A phenylalanine on an exposed strand, with a glutamate and a pair of lysines nearby, is the landmark of this site on a fibronectin type-III domain of human Contactin-1. The binder is an antibody Fv. All structures here are predicted, and every outcome is computed from their interfaces rather than measured.

Target sequence: APTEVGVKVLSSSEISVHWEHVLEKIVESYQIRYWAAHDKEEAANRVQVTSQEYSARLENLLPDTQYFIEVGACNSAGCGPPSDMIEAFTKKAPPS

Starting Fv: VH: QVQLVQSGAEVKKPGASVKVSCKASGYTFTSYLINWMRQAPGQGLEWMGWIDPDSGDATYADKFQGRVTFTLDTSISTAYMELSRLRSDDTAVYYCARRDNRLFGLDYWGQGTLVTVSS VL: DVVMTQSPLSLPVTLGQPASISCRSSQSLQDSKSSNSLHWYLQKPGQSPQLLIYLASKRASGVPDRFSGSGSGTDFTLKISRVEAEDVGVYYCMQTYNSTSTFGQGTKLEIK

Here is the predicted structure of the unmutated complex.
Amino acid sequence: APTEVGVKVLSSSEISVHWEHVLEKIVESYQIRYWAAHDKEEAANRVQVTSQEYSARLENLLPDTQYFIEVGACNSAGCGPPSDMIEAFTKKAPPS
Amino acid sequence: QVQLVQSGAEVKKPGASVKVSCKASGYTFTSYLINWMRQAPGQGLEWMGWIDPDSGDATYADKFQGRVTFTLDTSISTAYMELSRLRSDDTAVYYCARRDNRLFGLDYWGQGTLVTVSS
Amino acid sequence: DVVMTQSPLSLPVTLGQPASISCRSSQSLQDSKSSNSLHWYLQKPGQSPQLLIYLASKRASGVPDRFSGSGSGTDFTLKISRVEAEDVGVYYCMQTYNSTSTFGQGTKLEIK
Repeated sequence: APTEVGVKVLSSSEISVHWEHVLEKIVESYQIRYWAAHDKEEAANRVQVTSQEYSARLENLLPDTQYFIEVGACNSAGCGPPSDMIEAFTKKAPPS
Repeated sequence: QVQLVQSGAEVKKPGASVKVSCKASGYTFTSYLINWMRQAPGQGLEWMGWIDPDSGDATYADKFQGRVTFTLDTSISTAYMELSRLRSDDTAVYYCARRDNRLFGLDYWGQGTLVTVSS
Repeated sequence: DVVMTQSPLSLPVTLGQPASISCRSSQSLQDSKSSNSLHWYLQKPGQSPQLLIYLASKRASGVPDRFSGSGSGTDFTLKISRVEAEDVGVYYCMQTYNSTSTFGQGTKLEIK
């Protein structure tokens, strides 16, 4: 599983996620699963990046919202166990 | 080593305001939420809210909404809690603590600041 | 707001005997991966609280293995397999589900 998973909240709608490279040569990609705390995990969104990436940008997020995030290392056979879950809170949006 | 050091004890009169500081060291200040709690003499812990040092956004417990303000000085890794319109039942030890976004819990706490409100 | 209810509020225990503290939340704290946003703290006399258990069942760094946490959803338990003199203090459960947090009332553990 990926380790040292961290986040940086970029805006009311975006969060950057980063992790340490899993050293196993069979890793071909990373999958980031994320969902709002008020949603069920089954509604999780996914972002896939190649194994050369150490970060991903989560976009179109709800403002002022708690998100849970997990990162998994994957290959053609599937994904391994995900990282420990990490939380992040998007910023408040400007008044509409 | 992670450390949160709070300002010293305060004595205030009803109607005044108090501002308690919480200086962080040993970690990246902007990476962890700072939570504020209080504990009246002989009573349990009460959550007051938190502030995100990265964004400046704050969330307040309903009981304190309108009377408490959280602020930051990121240049000196310090969080502040200001409570206004003090009453005698605001007498308490006030704590800051950081919230680890992997544990979801408060892993390091300040030493506490006694605020006494008396006429 | 989520209400956290602890029982018992006072817990006299004989040295070396087990202890158990219950915490019930007014709404479920469970996400779909069975992680529960429920934590346990010990406040020893004259000290700041310290984290014992996070996410219902995980021991914080440096916490002896005689402490264990269990439960899910709305019902949670902290257990001490053999109480030692240094375990005296007030135990609090705390929920961190969503953006707000709530402490239980506290359970005062004393050696009788």

HC and LC mark residues of the binder's heavy and light chains. Numbering runs sequentially along each chain and follows no antibody scheme.

In the starting design, HC L33 and W50 lie against that phenylalanine, target F89. HC R99 forms a salt bridge with target E87, while HC F104 rests on target F68, M85, I86 and E87. The LC loops reach toward target W35, E41 and Q66.

The first design, HC A58T + LC Y97L + LC N98G, scores far above the start. LC Y97 only grazes the target, whereas leucine settles against target A37 and F68, a nonpolar surface that plausibly suits it. HC T58 adds a backbone hydrogen bond to target K92, and LC G98 keeps the one asparagine makes to target Q66. Contacts in CDR-L1 shift too. No single mutation can take the credit, and all three carry forward in the current lead.

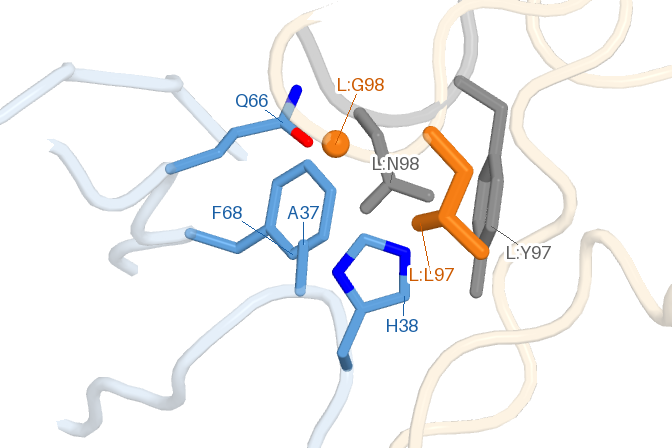
LC Y97L + LC N98G, with old side chains in gray, new ones in orange, and target A37, H38, Q66 and F68 in blue. Each close-up shows one of several predicted models, with close polar atoms joined by dashes; some don't hold up in repeat predictions, and the text doesn't count them.

HC N101H scores level with the current lead and is not kept. Histidine preserves the contacts with target I86 and E87 and adds a hydrogen bond to E87. Both residues pair backbone to backbone with E87, an interaction that needs no particular side chain, which may explain the tolerance.

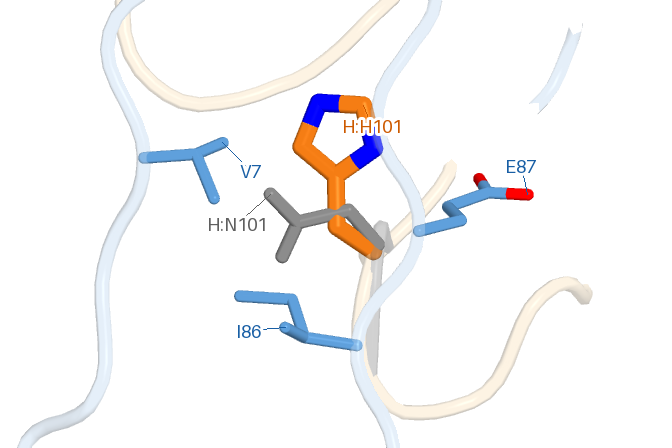
HC N101H beside target V7, I86 and E87.

With LC S35F, the prediction hardly moves. Serine touches target M85, and the ring extends that contact to target F68. Meanwhile LC T96 loses its backbone hydrogen bond to target Q66 and LC L97 leaves target A37, perhaps cancelling any benefit. Serine stays.

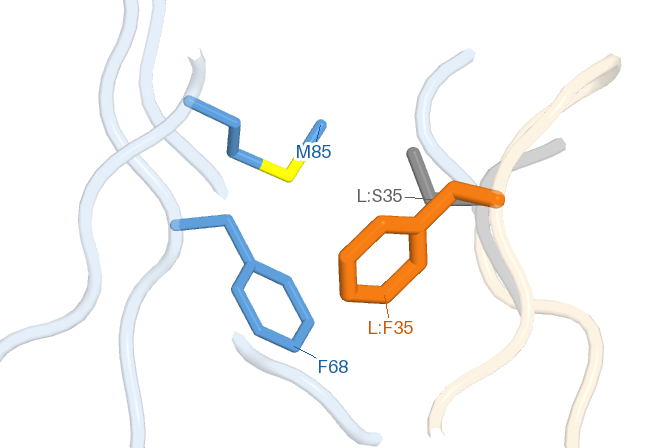
LC S35F beside target F68 and M85.

LC S99I is predicted to stabilize the complex and joins the current lead. Serine scarcely reaches target F89, but isoleucine lies against it and against target D64 and T65, probably filling space that the shorter side chain leaves empty. Elsewhere, HC D57 gains a salt bridge to target K92, though it also approaches the like charge of target D64.

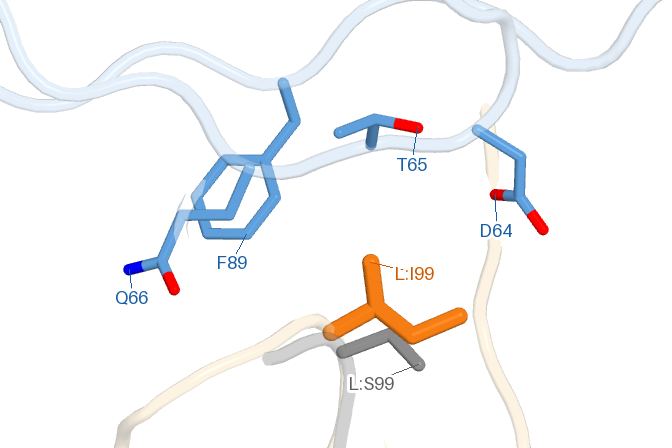
LC S99I among target D64, T65, Q66 and F89.

HC S55Y brings neither a predicted gain nor a loss, so serine remains. Tyrosine retains the contact with target K91, reaches target V9 and hydrogen-bonds to the backbone of target F89. HC D57, however, gives up both its salt bridge and its like-charge neighbor. Added contacts at one position need not improve the whole interface.

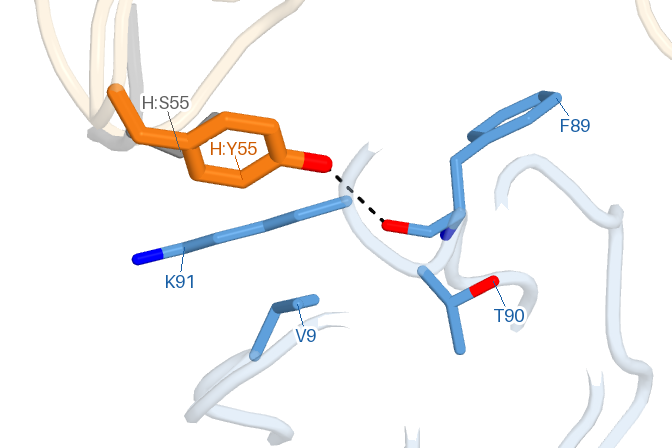
HC S55Y near target V9, F89, T90 and K91.

LC D31V gives a predicted gain, and this design becomes the current lead. Both residues make a backbone hydrogen bond to target W35 and sit against target F68 and M85. The likely difference is chemical: shielding a carboxylate from water on a nonpolar patch is costly, while valine belongs there. Other contacts may help, as HC T59 now hydrogen-bonds to target K92, HC R99 meets target F89 and LC S32 meets target E41.

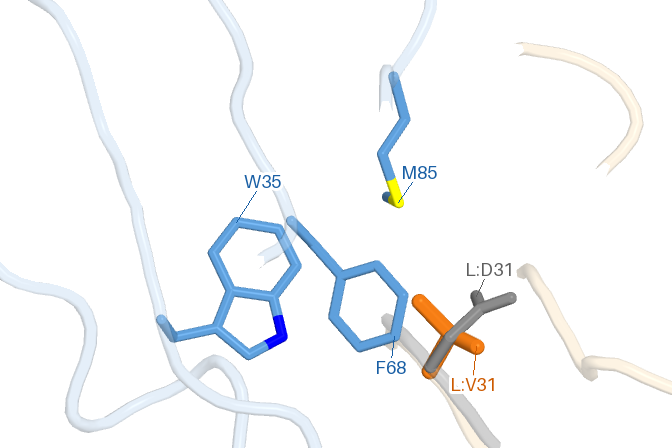
LC D31V beside target W35, F68 and M85.

LC I99N scores about even with the current lead, which keeps isoleucine. Asparagine still touches target F89, and it exchanges packing against target D64 and T65 for hydrogen bonding to D64, including its backbone. Since a polar residue serves as well as a nonpolar one, reaching this surface seems to matter more than hydrophobicity.

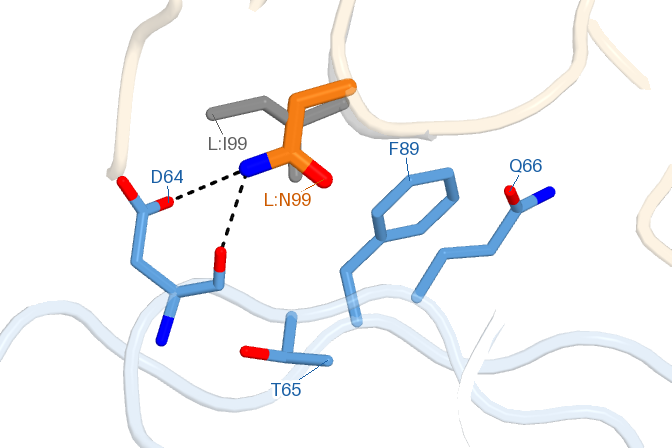
LC I99N among target D64, T65, Q66 and F89.

HC F104K + LC S32Y + LC G98T produces a large predicted loss and is dropped. Lysine finds no lasting contact where phenylalanine covers target F68, M85, I86 and E87, although HC L103 takes over part of that surface. LC Y32 adds target W35 and M85 to serine's contact with E41, and LC T98 loses the backbone hydrogen bond to target Q66. The missing ring and missing bond are both plausible causes, and this design cannot separate them.

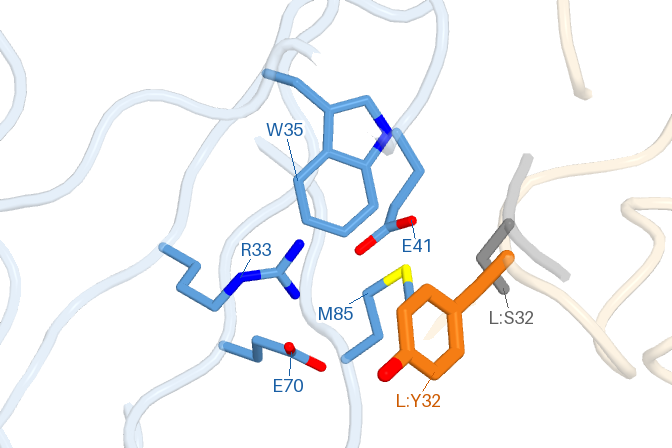
LC S32Y with target R33, W35, E41, E70 and M85.

HC N101Q leaves predicted stability essentially unchanged, and asparagine is retained. Glutamine leans on target I86 instead of E87, while the backbone pairing with E87 persists. As with histidine, the main chain appears to do the work.

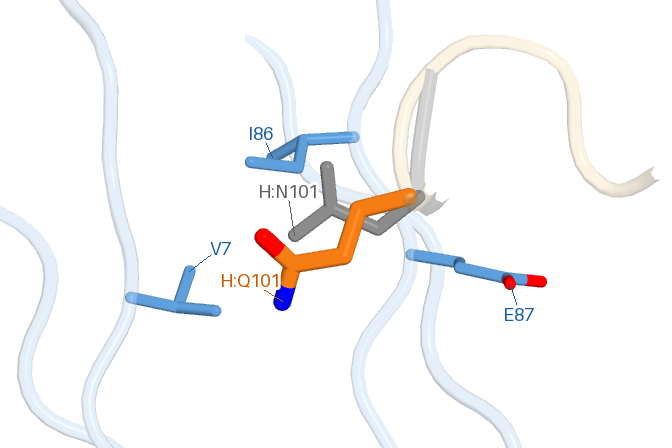
HC N101Q beside target V7, I86 and E87.

HC D54E + HC T59Q + LC G98L scores below the current lead and is set aside. Despite keeping the charge, HC E54 loses the salt bridge to target K8, and HC Q59 loses the hydrogen bond to target K92. LC L98 holds its backbone bond to target Q66 and reaches target A37 and H38, but LC T96 and L97 let go of Q66 and A37, respectively. Leucine may crowd the loop, though any of the three mutations could contribute.

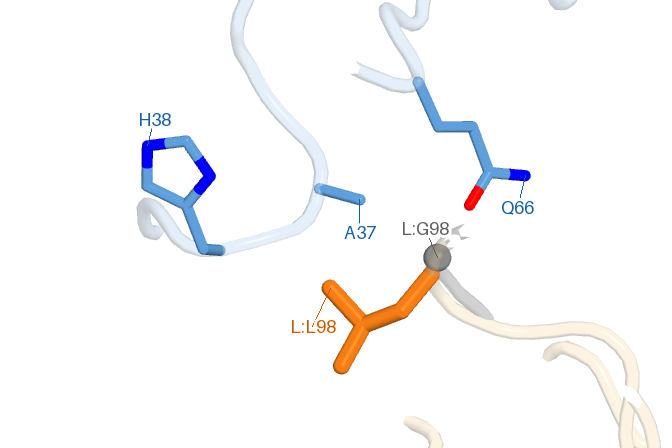
LC G98L near target A37, H38 and Q66.

LC G98R, on its own, is predicted to destabilize the complex severely, so glycine stays. Arginine keeps the backbone bond to target Q66 and touches target H38, while LC L97 parts from target A37 and HC T59 from target K92. Those contacts also disappear with LC I99N at no evident cost, so they do not explain the size of the drop. The loop may need glycine's small size or backbone freedom.

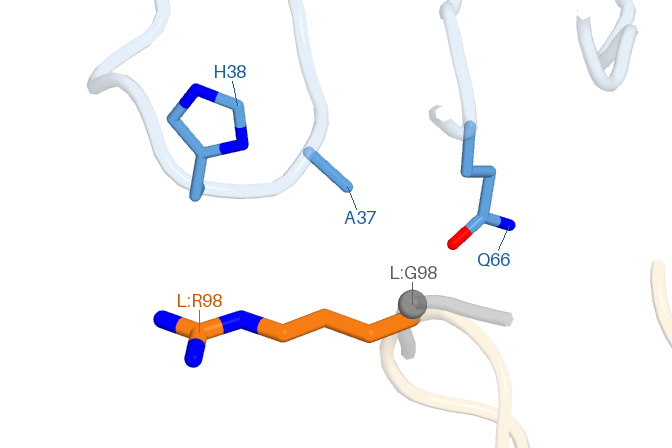
LC G98R near target A37, H38 and Q66.

For HC L33H + HC R99Y + HC F104I, the result is a predicted loss, and none is kept. HC H33 touches target F89 as leucine does. HC Y99 replaces the salt bridge to target E87 with a hydrogen bond and no longer meets F89. HC I104, though hydrophobic, fails to hold the patch around target F68 and M85, where HC L103 again moves in. Lost charge pairing and poorer shape fit are both reasonable suspects.

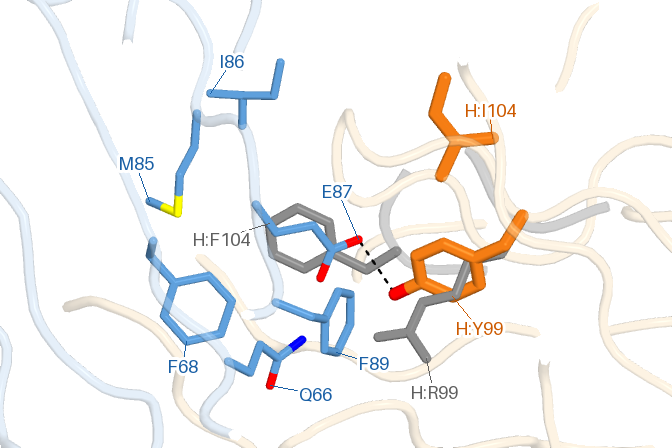
HC R99Y + HC F104I with target F68, M85, I86, E87 and F89.

HC D54P ties, roughly, with the current lead and is not adopted. Proline makes no persistent contact, so the salt bridge to target K8 is gone. That pair apparently contributes little, as is common for salt bridges exposed to water. Its absence is therefore an unlikely explanation for the earlier loss involving HC D54E.

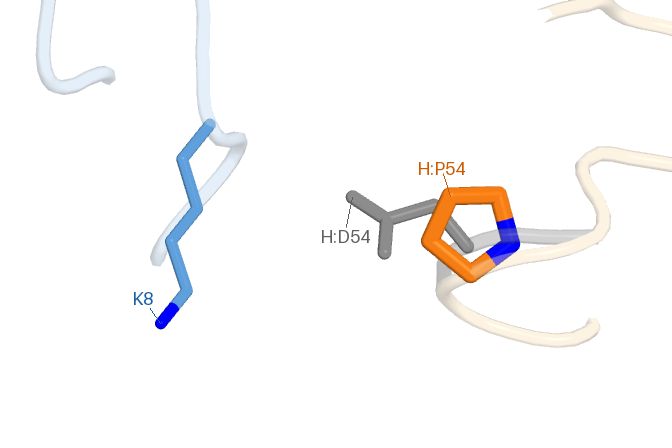
HC D54P beside target K8.

HC N101Y + HC F104K + LC V31Y scores far below the current lead and is discarded. HC Y101 preserves the backbone pairing with target E87, and LC Y31 keeps valine's contacts. HC K104 again leaves the hydrophobic patch, and HC R102 loses its hold on target V5 and I86. Both designs containing this lysine fall steeply, which implicates it, although it is never tested alone.

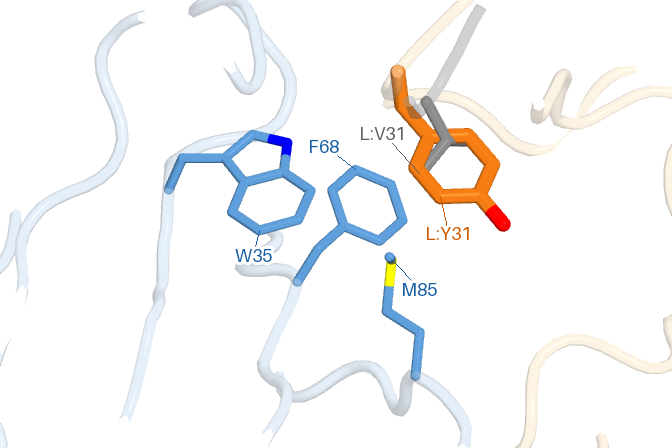
LC V31Y beside target W35, F68 and M85.

HC L33V is predicted to be neutral, and leucine remains. The shorter valine no longer stays in touch with target F89. That contact seems dispensable, perhaps because HC W50, HC R99 and LC I99 still surround the ring.

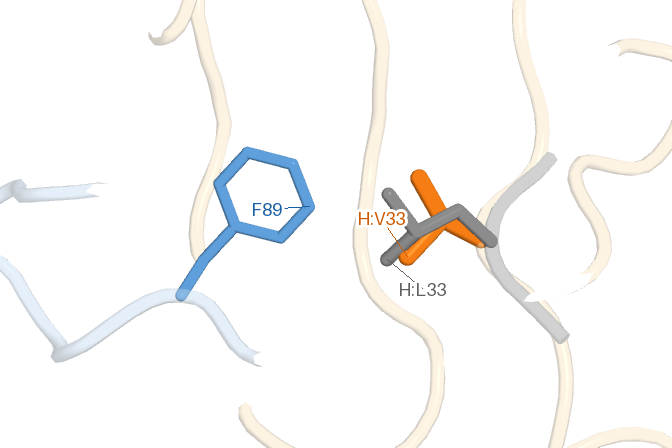
HC L33V beside target F89.

The best design overall carries HC A58T + LC D31V + LC Y97L + LC N98G + LC S99I. It scores far above the start, and its interface is predicted with confidence.

Final Fv: VH: QVQLVQSGAEVKKPGASVKVSCKASGYTFTSYLINWMRQAPGQGLEWMGWIDPDSGDTTYADKFQGRVTFTLDTSISTAYMELSRLRSDDTAVYYCARRDNRLFGLDYWGQGTLVTVSS VL: DVVMTQSPLSLPVTLGQPASISCRSSQSLQVSKSSNSLHWYLQKPGQSPQLLIYLASKRASGVPDRFSGSGSGTDFTLKISRVEAEDVGVYYCMQTLGITSTFGQGTKLEIK

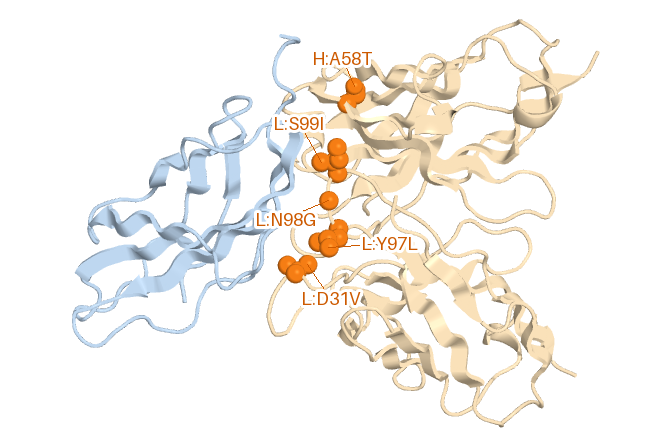
The whole final complex, with the target in pale blue, the binder in pale orange and side chains that differ from the start as orange spheres.

The predictions favor a binder that covers two nonpolar areas of this target. Around target F68 and M85, they favor an aromatic ring at HC 104 and aliphatic side chains at LC 31 and 97, though only LC V31 is supported by a single mutation. Around target F89, HC W50 is joined by a residue at LC 99 that also reaches target D64, either isoleucine or asparagine. Between these areas, target E87 pairs with the charge of HC R99 and the backbone of HC 101, while backbone hydrogen bonds hold target Q66 and K92.

HC 33, 54, 55 and 101 and LC 35 accept the single mutations tried without predicted benefit. The predictions argue against placing charge on the hydrophobic patch, whether aspartate at LC 31 or, less directly, lysine at HC 104. They also favor keeping glycine at LC 98 and avoiding bulk there, above all arginine.